User: The target is a Rieske domain-containing protein from Aspergillaceae, possibly a single domain of it: MNPFTRATAAWHLVGLASEFPSIDDDNRIVPRCKAFNIPKTNGAIEPVEDIDLPGELKDQVLVFKYKGKYHAIDHQCPHSSFPLSRGNLFDIEDFGIVLSAGLTCPKHGWSFDIFSGRADRGNYTLKVWEVQLRDSSAPESTDQEVWL

The starting minibinder is: NELEEAREKMRMLLLMLRGLSGSEYANGEILKEYRRRARKRMRELKREGKSSKENLIRVAREVLAEMARKYAHLASDPEEFKEKLRELQ

Predicted starting complex, target first:
């Protein structure tokens, strides 16, 4: 058996599943997303208190639920540095079948696939973060934990 | 794998055509033309007994690429659009 020790990913608890209502009806992410400052070293993730005044966007991640699926993306548009919390979500579909989803940054109208991070133009890539749902550590809770 | 790569290219072409021009109406008409042409070719595949999932995805991707080439001149930066399109080949 290979004794290789996997590098421990720095996972961060960002909240409970019930804290992330699904964005289904307005295709805007700001009122239903949360942003978090990711520490560069061993440290705690820190929530952004006011997403309309997010401060420095570098190393900031948006977490949201779109049509029942969790997503985490860099808050900063990789092309323009504009806050993607101001963007608009949409389905990427063909013949009525939803294949993926996208987000349009309002600054210059660039769109990104929020599963792959690929842009519709240029050669910029949006960083997409893995999200895990874990059973609650509290024995009485049926709410799941959302980890980044 | 080859099937998932073809699906990714199809998704990217759909994304590119959705915002091709500054006219939502024109972009919608391009996608309507895509669907019409793709349906025609898919029906031909079905009649020939060749309507496997792989073949349907290949046809969709090919027709999307044809639409992108046909209408690239409508992009705000047609040369950038064409370069992106070449990268998907």
């Amino acid at each position: 058996m290979n004794p290789f020790t996997r590098a421990t990913a720095a996972w961060h608890l960002v909240g409970l599943a019930s804290e992330f209502p699904s964005i289904d009806d307005d295709n805007r992410i700001v009122p239903r997303c949360k942003a978090f400052n990711i520490p560069k070293t061993n440290g705690a993730i820190e929530p952004v208190e006011d997403i309309d005044l997010p401060g420095e966007l570098k190393d900031q991640v948006l977490v949201f639920k779109y049509k029942g699926k969790y997503h985490a993306i860099d808050h900063q548009c990789p092309h323009s540095s504009f806050p993607l919390s101001r963007g608009n979500l949409f389905d990427i579909e063909d013949f009525g079948i939803v294949l993926s989803a996208g987000l349009t940054c309002p600054k210059h109208g660039w769109s990104f696939d929020i599963f792959s991070g690929r842009a519709d133009r240029g050669n910029y890539t949006l960083k997409v973060w893995e999200v895990q749902l874990r059973d609650s550590s509290a024995p009485e809770s049926t709410d799941q934990e959302v980890w980044l | 794998n080859e099937l998932e790569e073809a699906r990714e290219k199809m998704r990217m072409l759909l994304l590119m055509l959705r915002g091709l021009s500054g006219s939502e109406y024109a972009n919608g008409e391009i996608l309507k033309e895509y669907r019409r042409r793709a349906r025609k070719r898919m029906r031909e595949l079905k009649r020939e007994g060749k309507s496997s999932k792989e073949n349907l995805i290949r046809v969709a991707r090919e027709v999307l690429a044809e639409m992108a080439r046909k209408y690239a001149h409508l992009a705000s930066d047609p040369e950038e659009f064409k370069e992106k399109l070449r990268e998907l080949q």

Advisor: All structures and changes in binding described here are computed predictions, unconfirmed by measurement.

User: Suppose M16A/R35Y/A38T is present in the first trial. Does this become a poorer binder?

Advisor: Yes, it is predicted to be a far poorer one. In the starting design, binder Met16 rests against target Asp120, while binder Arg35 and Ala38 sit against target Phe95. The variant cannot be placed reliably, so its contacts are unknown. Shortening Met16 or crowding the Phe95 ring could each be costly. The starting design remains the reference, the best so far, on which the next mutations are made.

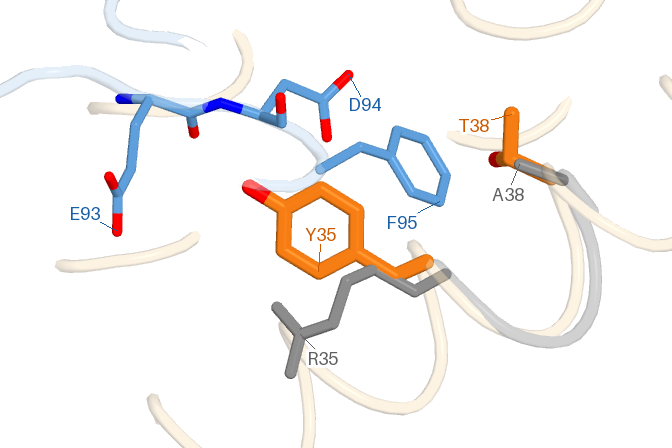
R35Y/A38T laid onto the reference pose near target Glu93, Asp94 and Phe95, with old side chains gray, new ones orange and target residues blue. Throughout, dashed lines are the polar contacts of just the one model drawn; a bond that most other predictions lack is treated as absent in the text.

User: Is this binder improved by M12L/R18E/E80D?

Advisor: It appears not; predicted binding worsens greatly, and the pose changes. On binder helix 1, position 12 moves from target Arg118 to Met1, and position 18 leaves target Phe90 for packing and a backbone hydrogen bond with Arg118. On helix 4, the shorter Asp80 lacks Glu80's hydrogen bond to the target's Gly122 backbone. No single mutation can be blamed.

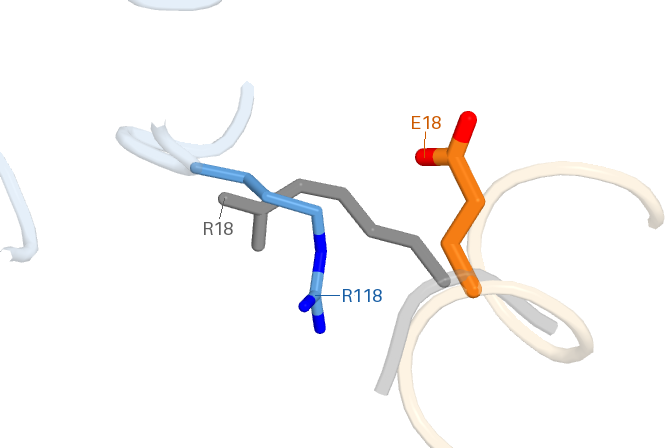
R18E beside target Arg118, with the old binder laid onto the new pose.

User: True or false: compared with the reference, L15V/E80D/K84L changes binding very little.

Advisor: False; modelled binding deteriorates sharply, and no dependable pose emerges. In the reference, binder Leu15 nestles among target Phe90, Ile92, Ser111 and Asp120, and binder Lys84 hydrogen-bonds to the target backbone at Ala119 and Gly122. Valine may be too short to fill the first site, and a leucine side chain cannot donate hydrogen bonds at the second.

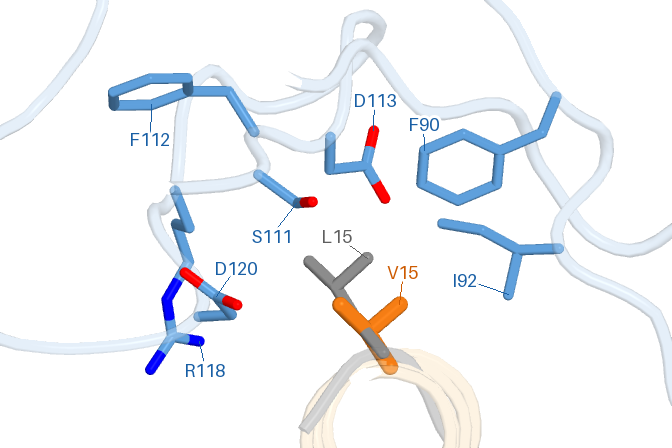
L15V on the reference pose, among target residues including Phe90, Ile92, Ser111 and Asp120.

User: Verdict on E8R/K50R/K84Q?

Advisor: Strongly detrimental, by prediction. Binder Glu8's salt bridge to target Arg118 disappears, as do binder Lys84's hydrogen bonds, and neither replacement finds a steady partner. Binder loop position 50 has none before or after. The pose shifts, and new contacts, including a salt bridge from binder Arg35 to target Asp94, apparently fail to compensate.

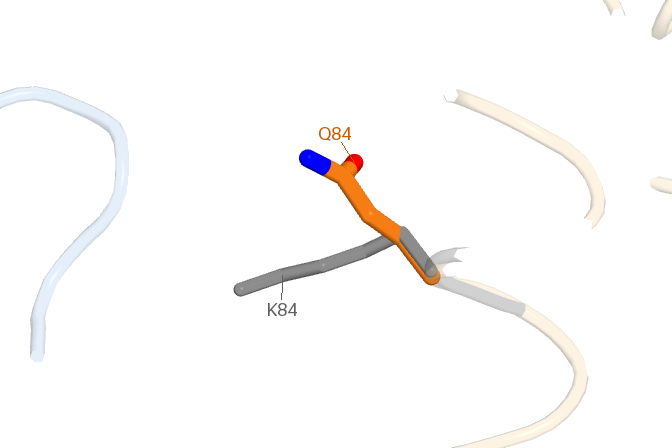
K84Q, with the old binder laid onto the new pose and no target residue close enough to draw.

User: If we swap in R18E/A38Q/E80H, does the binder hold on any differently?

Advisor: Yes, it is expected to lose much of its hold. Its placement is uncertain, so only the old contacts offer clues. On the binder, Glu18 puts a negative charge where arginine lay against target Phe90, Gln38 adds bulk beside target Phe95, and His80 may lose the bond to target Gly122.

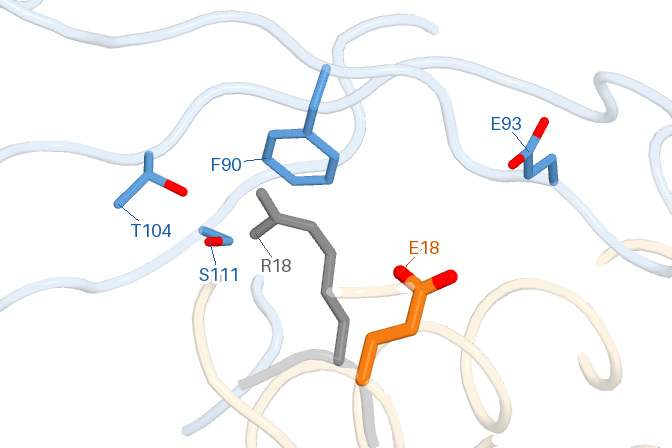
R18E on the reference pose near target Phe90, Glu93, Thr104 and Ser111.

User: Does L15A/R35G/E80K leave affinity intact?

Advisor: No, predicted affinity drops steeply, with no trustworthy pose. Alanine removes most of the binder side chain that meets target Phe90 and Ile92. Glycine removes one that meets target Phe95 and may loosen helix 2, while binder position 80 reverses its charge. Any of these could contribute.

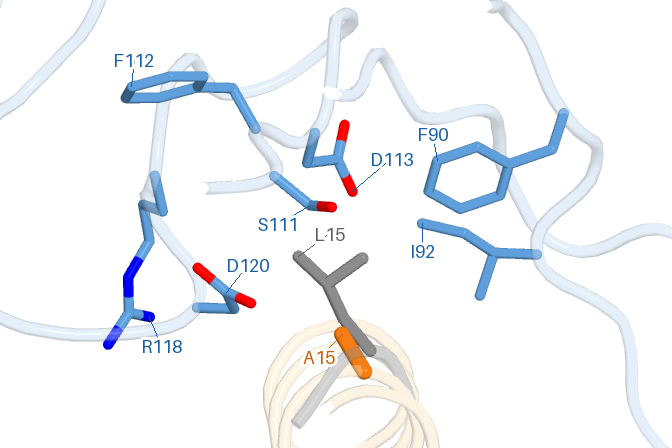
L15A on the reference pose, with target residues including Phe90, Ile92, Ser111 and Asp120.

User: Suppose the binder carries R18K/M67L/K84Y. Is it a poorer binder?

Advisor: Yes, a poorer one in the prediction, and it docks differently. Binder position 18 trades target Phe90 for a backbone hydrogen bond with Arg118. Binder Tyr84 lies against target Pro3 instead of the loop that lysine held. Position 67, on binder helix 3, has no lasting contact either way, so the other mutations seem likelier causes.

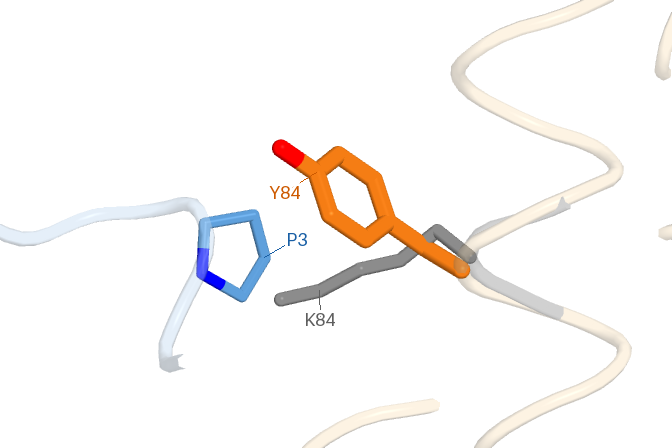
K84Y beside target Pro3, with the old binder laid onto the new pose.

User: Is this binder improved by E8R/R18G/K84F?

Advisor: It appears not; computed binding is about the same. Binder Arg8 now faces the like charge of target Arg118, and binder Gly18 only grazes target Phe90. However, binder Phe84 settles against target Trp110, Arg121 and Gly122, and binder Glu80 gains a hydrogen bond to Trp110 and a salt bridge with Arg121. Gains plausibly offset losses. The starting design is still the reference.

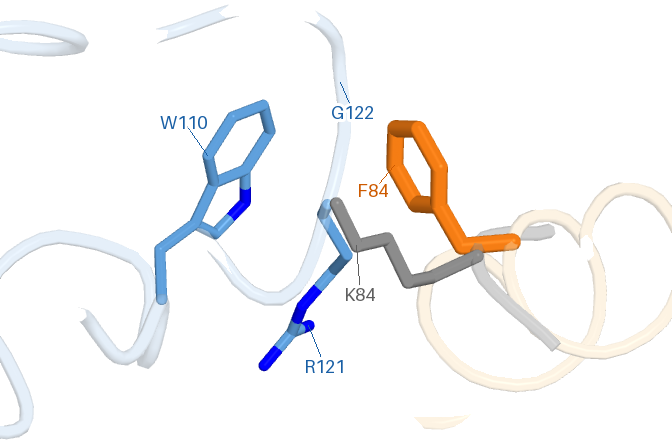
K84F near target Trp110, Arg121 and Gly122, with the old binder laid onto the new pose.

User: True or false: R11K/A60H changes binding very little.

Advisor: False; predicted binding improves, and this variant becomes the reference. Binder Lys11 leans on target Leu99, as arginine did. On binder helix 3, Ala60 had no steady partner, but His60 hydrogen-bonds to target Asp94 and packs against Phe95. A polar ring suits an acid next to an aromatic residue. Binder Met42 also reaches Phe95, and binder Arg35 forms a salt bridge with target Glu93. His60 offers a plausible explanation, though the trial does not separate the mutations.

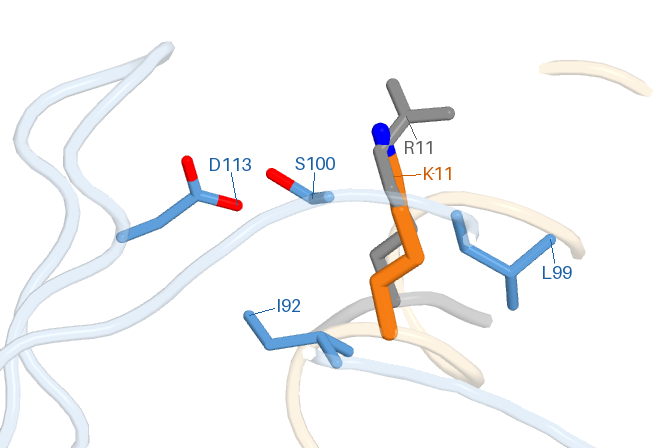
R11K near target Ile92, Leu99, Ser100 and Asp113.

User: Verdict on adding M12F/R18G?

Advisor: Highly detrimental to modelled binding. Binder Phe12 touches target Arg118 and Asp120, as methionine does in the reference, while binder Gly18 merely brushes target Phe90 and Thr104. Target Asp94 gains binder Met10 but loses Leu14's packing and Tyr34's hydrogen bond. Since R18G also appears in a neutral trial, the damage may depend on the bulky Phe12 or on the other surrounding changes.

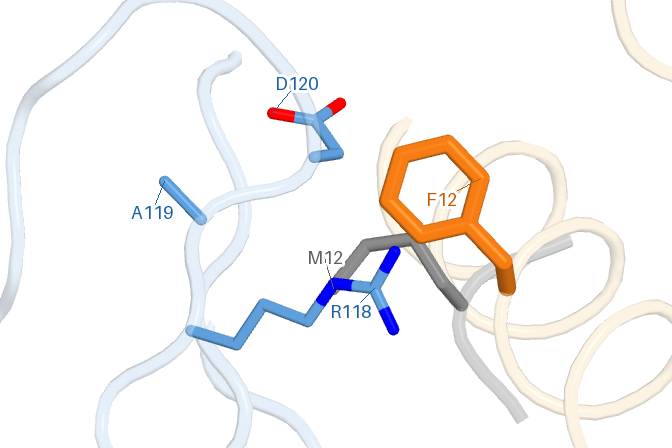
M12F beside target Arg118, Ala119 and Asp120.

User: If we swap in R35L/E80T/K84D, does the binder hold on any differently?

Advisor: Yes, its predicted hold is far weaker, and no clear pose emerges. In the reference, binder Arg35 pairs with target Glu93, binder Glu80 touches target Trp110, and binder Lys84 lies along target Asp120 and Arg121. Leucine cannot keep the salt bridge, threonine has less reach, and the new aspartate may repel Asp120.

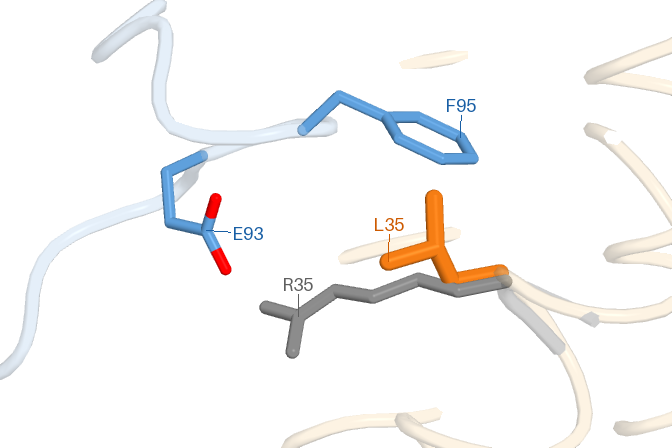
R35L on the reference pose beside target Glu93 and Phe95.

User: Does G19Y/L74V/K84R leave affinity unchanged?

Advisor: No, computed affinity actually increases, so these mutations join R11K/A60H in the reference. Binder Gly19 hardly reached the target, whereas Tyr19 lies against target Asp120 and Arg121. Binder Arg84 hydrogen-bonds to the target backbone at Ala119, Asp120 and Gly122; arginine's broad, donor-rich tip suits a loop's carbonyl oxygens. Binder position 74 stays out of steady contact. A better grip on this loop probably outweighs the loss of binder Glu8's salt bridge, though the credit cannot be divided.

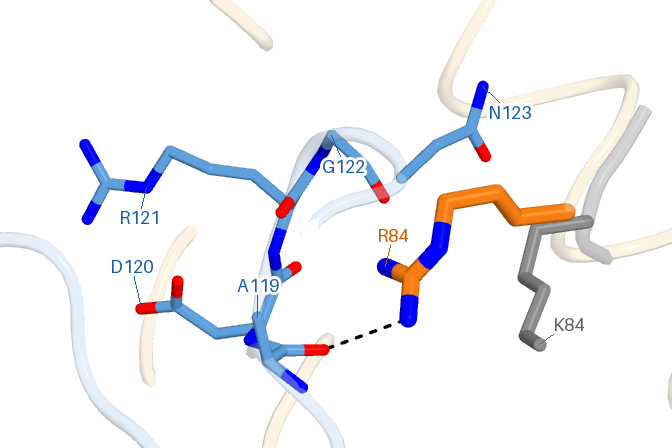
K84R beside target Ala119 through Asn123, with the old binder laid onto the new pose.

User: Suppose L15H/M16H is present. Does this become a poorer binder?

Advisor: Yes, a much poorer one by prediction, without a reliable pose. Binder Met16 only skims target Asp120 in the reference, but binder Leu15 packs against target Phe90, Ile92 and Asp120. Polar histidine likely suits that largely hydrophobic site badly, although His16 may contribute.

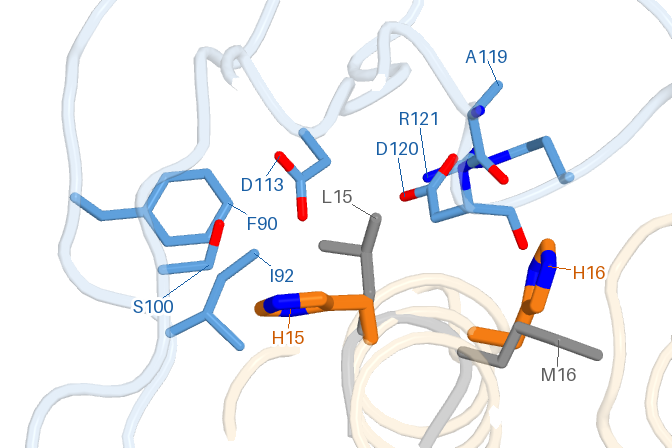
L15H/M16H on the reference pose, with target residues including Phe90, Ile92 and Asp120.

User: Is this binder improved by R84F/E87R?

Advisor: It appears not; expected binding worsens greatly, and the placement becomes uncertain. Phenylalanine cannot make binder Arg84's hydrogen bonds to the target loop. Yet Phe84 is tolerated in an earlier combination, so context probably matters, as may the charge reversal at binder position 87, despite Glu87 having no regular target partner.

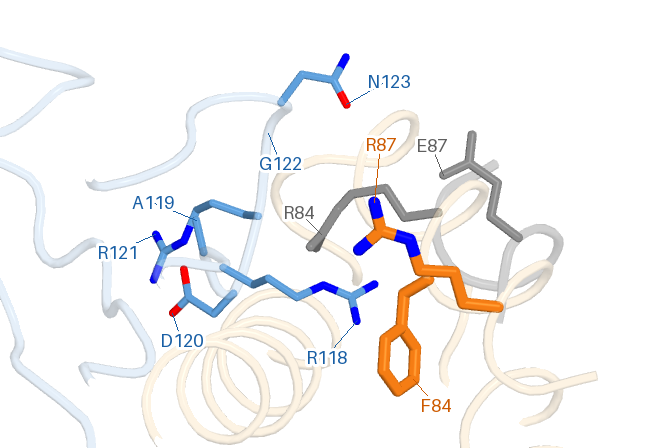
R84F/E87R on the reference pose near target Arg118 through Asn123.

User: True or false: S76D/E83R changes binding very little.

Advisor: True, according to the prediction. In a binder loop, Asp76 gains a salt bridge with target Arg121 where serine had no lasting contact, and binder position 83 stays unengaged. The new bridge brings no evident benefit, perhaps because pairing charges costs them favorable contact with water. The reference stands.

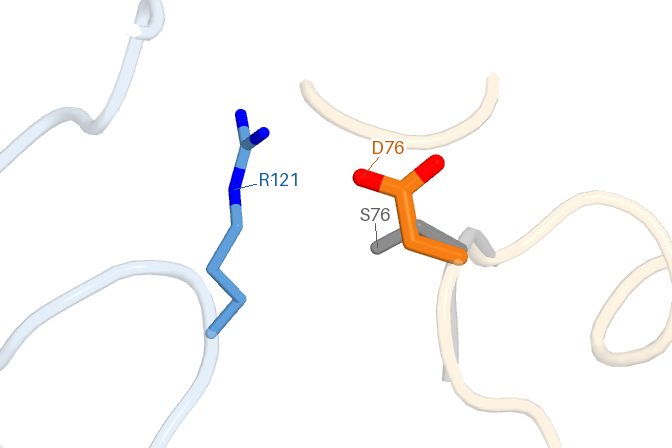
S76D beside target Arg121.

User: Verdict on R7L/K32R?

Advisor: Neutral for predicted binding. Binder positions 7 and 32, on helices 1 and 2, make no persistent target contact before or after, which probably explains it. Neither mutation is kept.

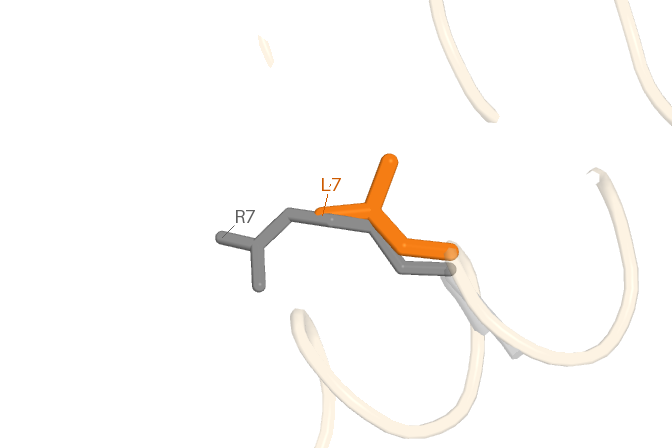
R7L, with no target residue close enough to draw.

User: Which design is best overall?

Advisor: The one carrying R11K/G19Y/A60H/L74V/K84R. It is predicted to bind far better than the start, with a confidently modelled interface.

Its sequence is: NELEEAREKMKMLLLMLRYLSGSEYANGEILKEYRRRARKRMRELKREGKSSKENLIRVHREVLAEMARKYAHVASDPEEFKERLRELQ

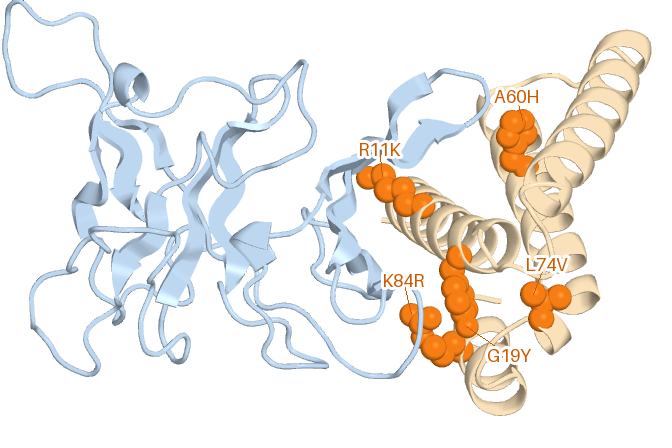
The whole final complex, with the target pale blue, the binder pale orange and side chains that differ from the start as orange spheres.

User: What does this target want from a binder?

Advisor: The predictions favor hydrophobic packing on the target's strands, with binder Leu14 and Leu15 against target Ile92, binder Leu15 and Arg18 against target Phe90, and the long side chain of binder Lys11 along target Leu99. They favor hydrogen bonds to target Asp94 from binder Tyr34 and His60, whose rings also surround target Phe95 together with binder Arg35, Ala38, Arg39 and Met42. At the target loop from Ala119 to Gly122, they favor an aromatic residue at binder position 19 and a long hydrogen-bond donor, arginine, at 84, with Glu80 retained.

They disfavor combinations that make binder Leu15 smaller or polar, replace Arg35 or Glu80, or put an acid at 18 or 84. Because every trial combines mutations, these preferences for individual positions remain inferences.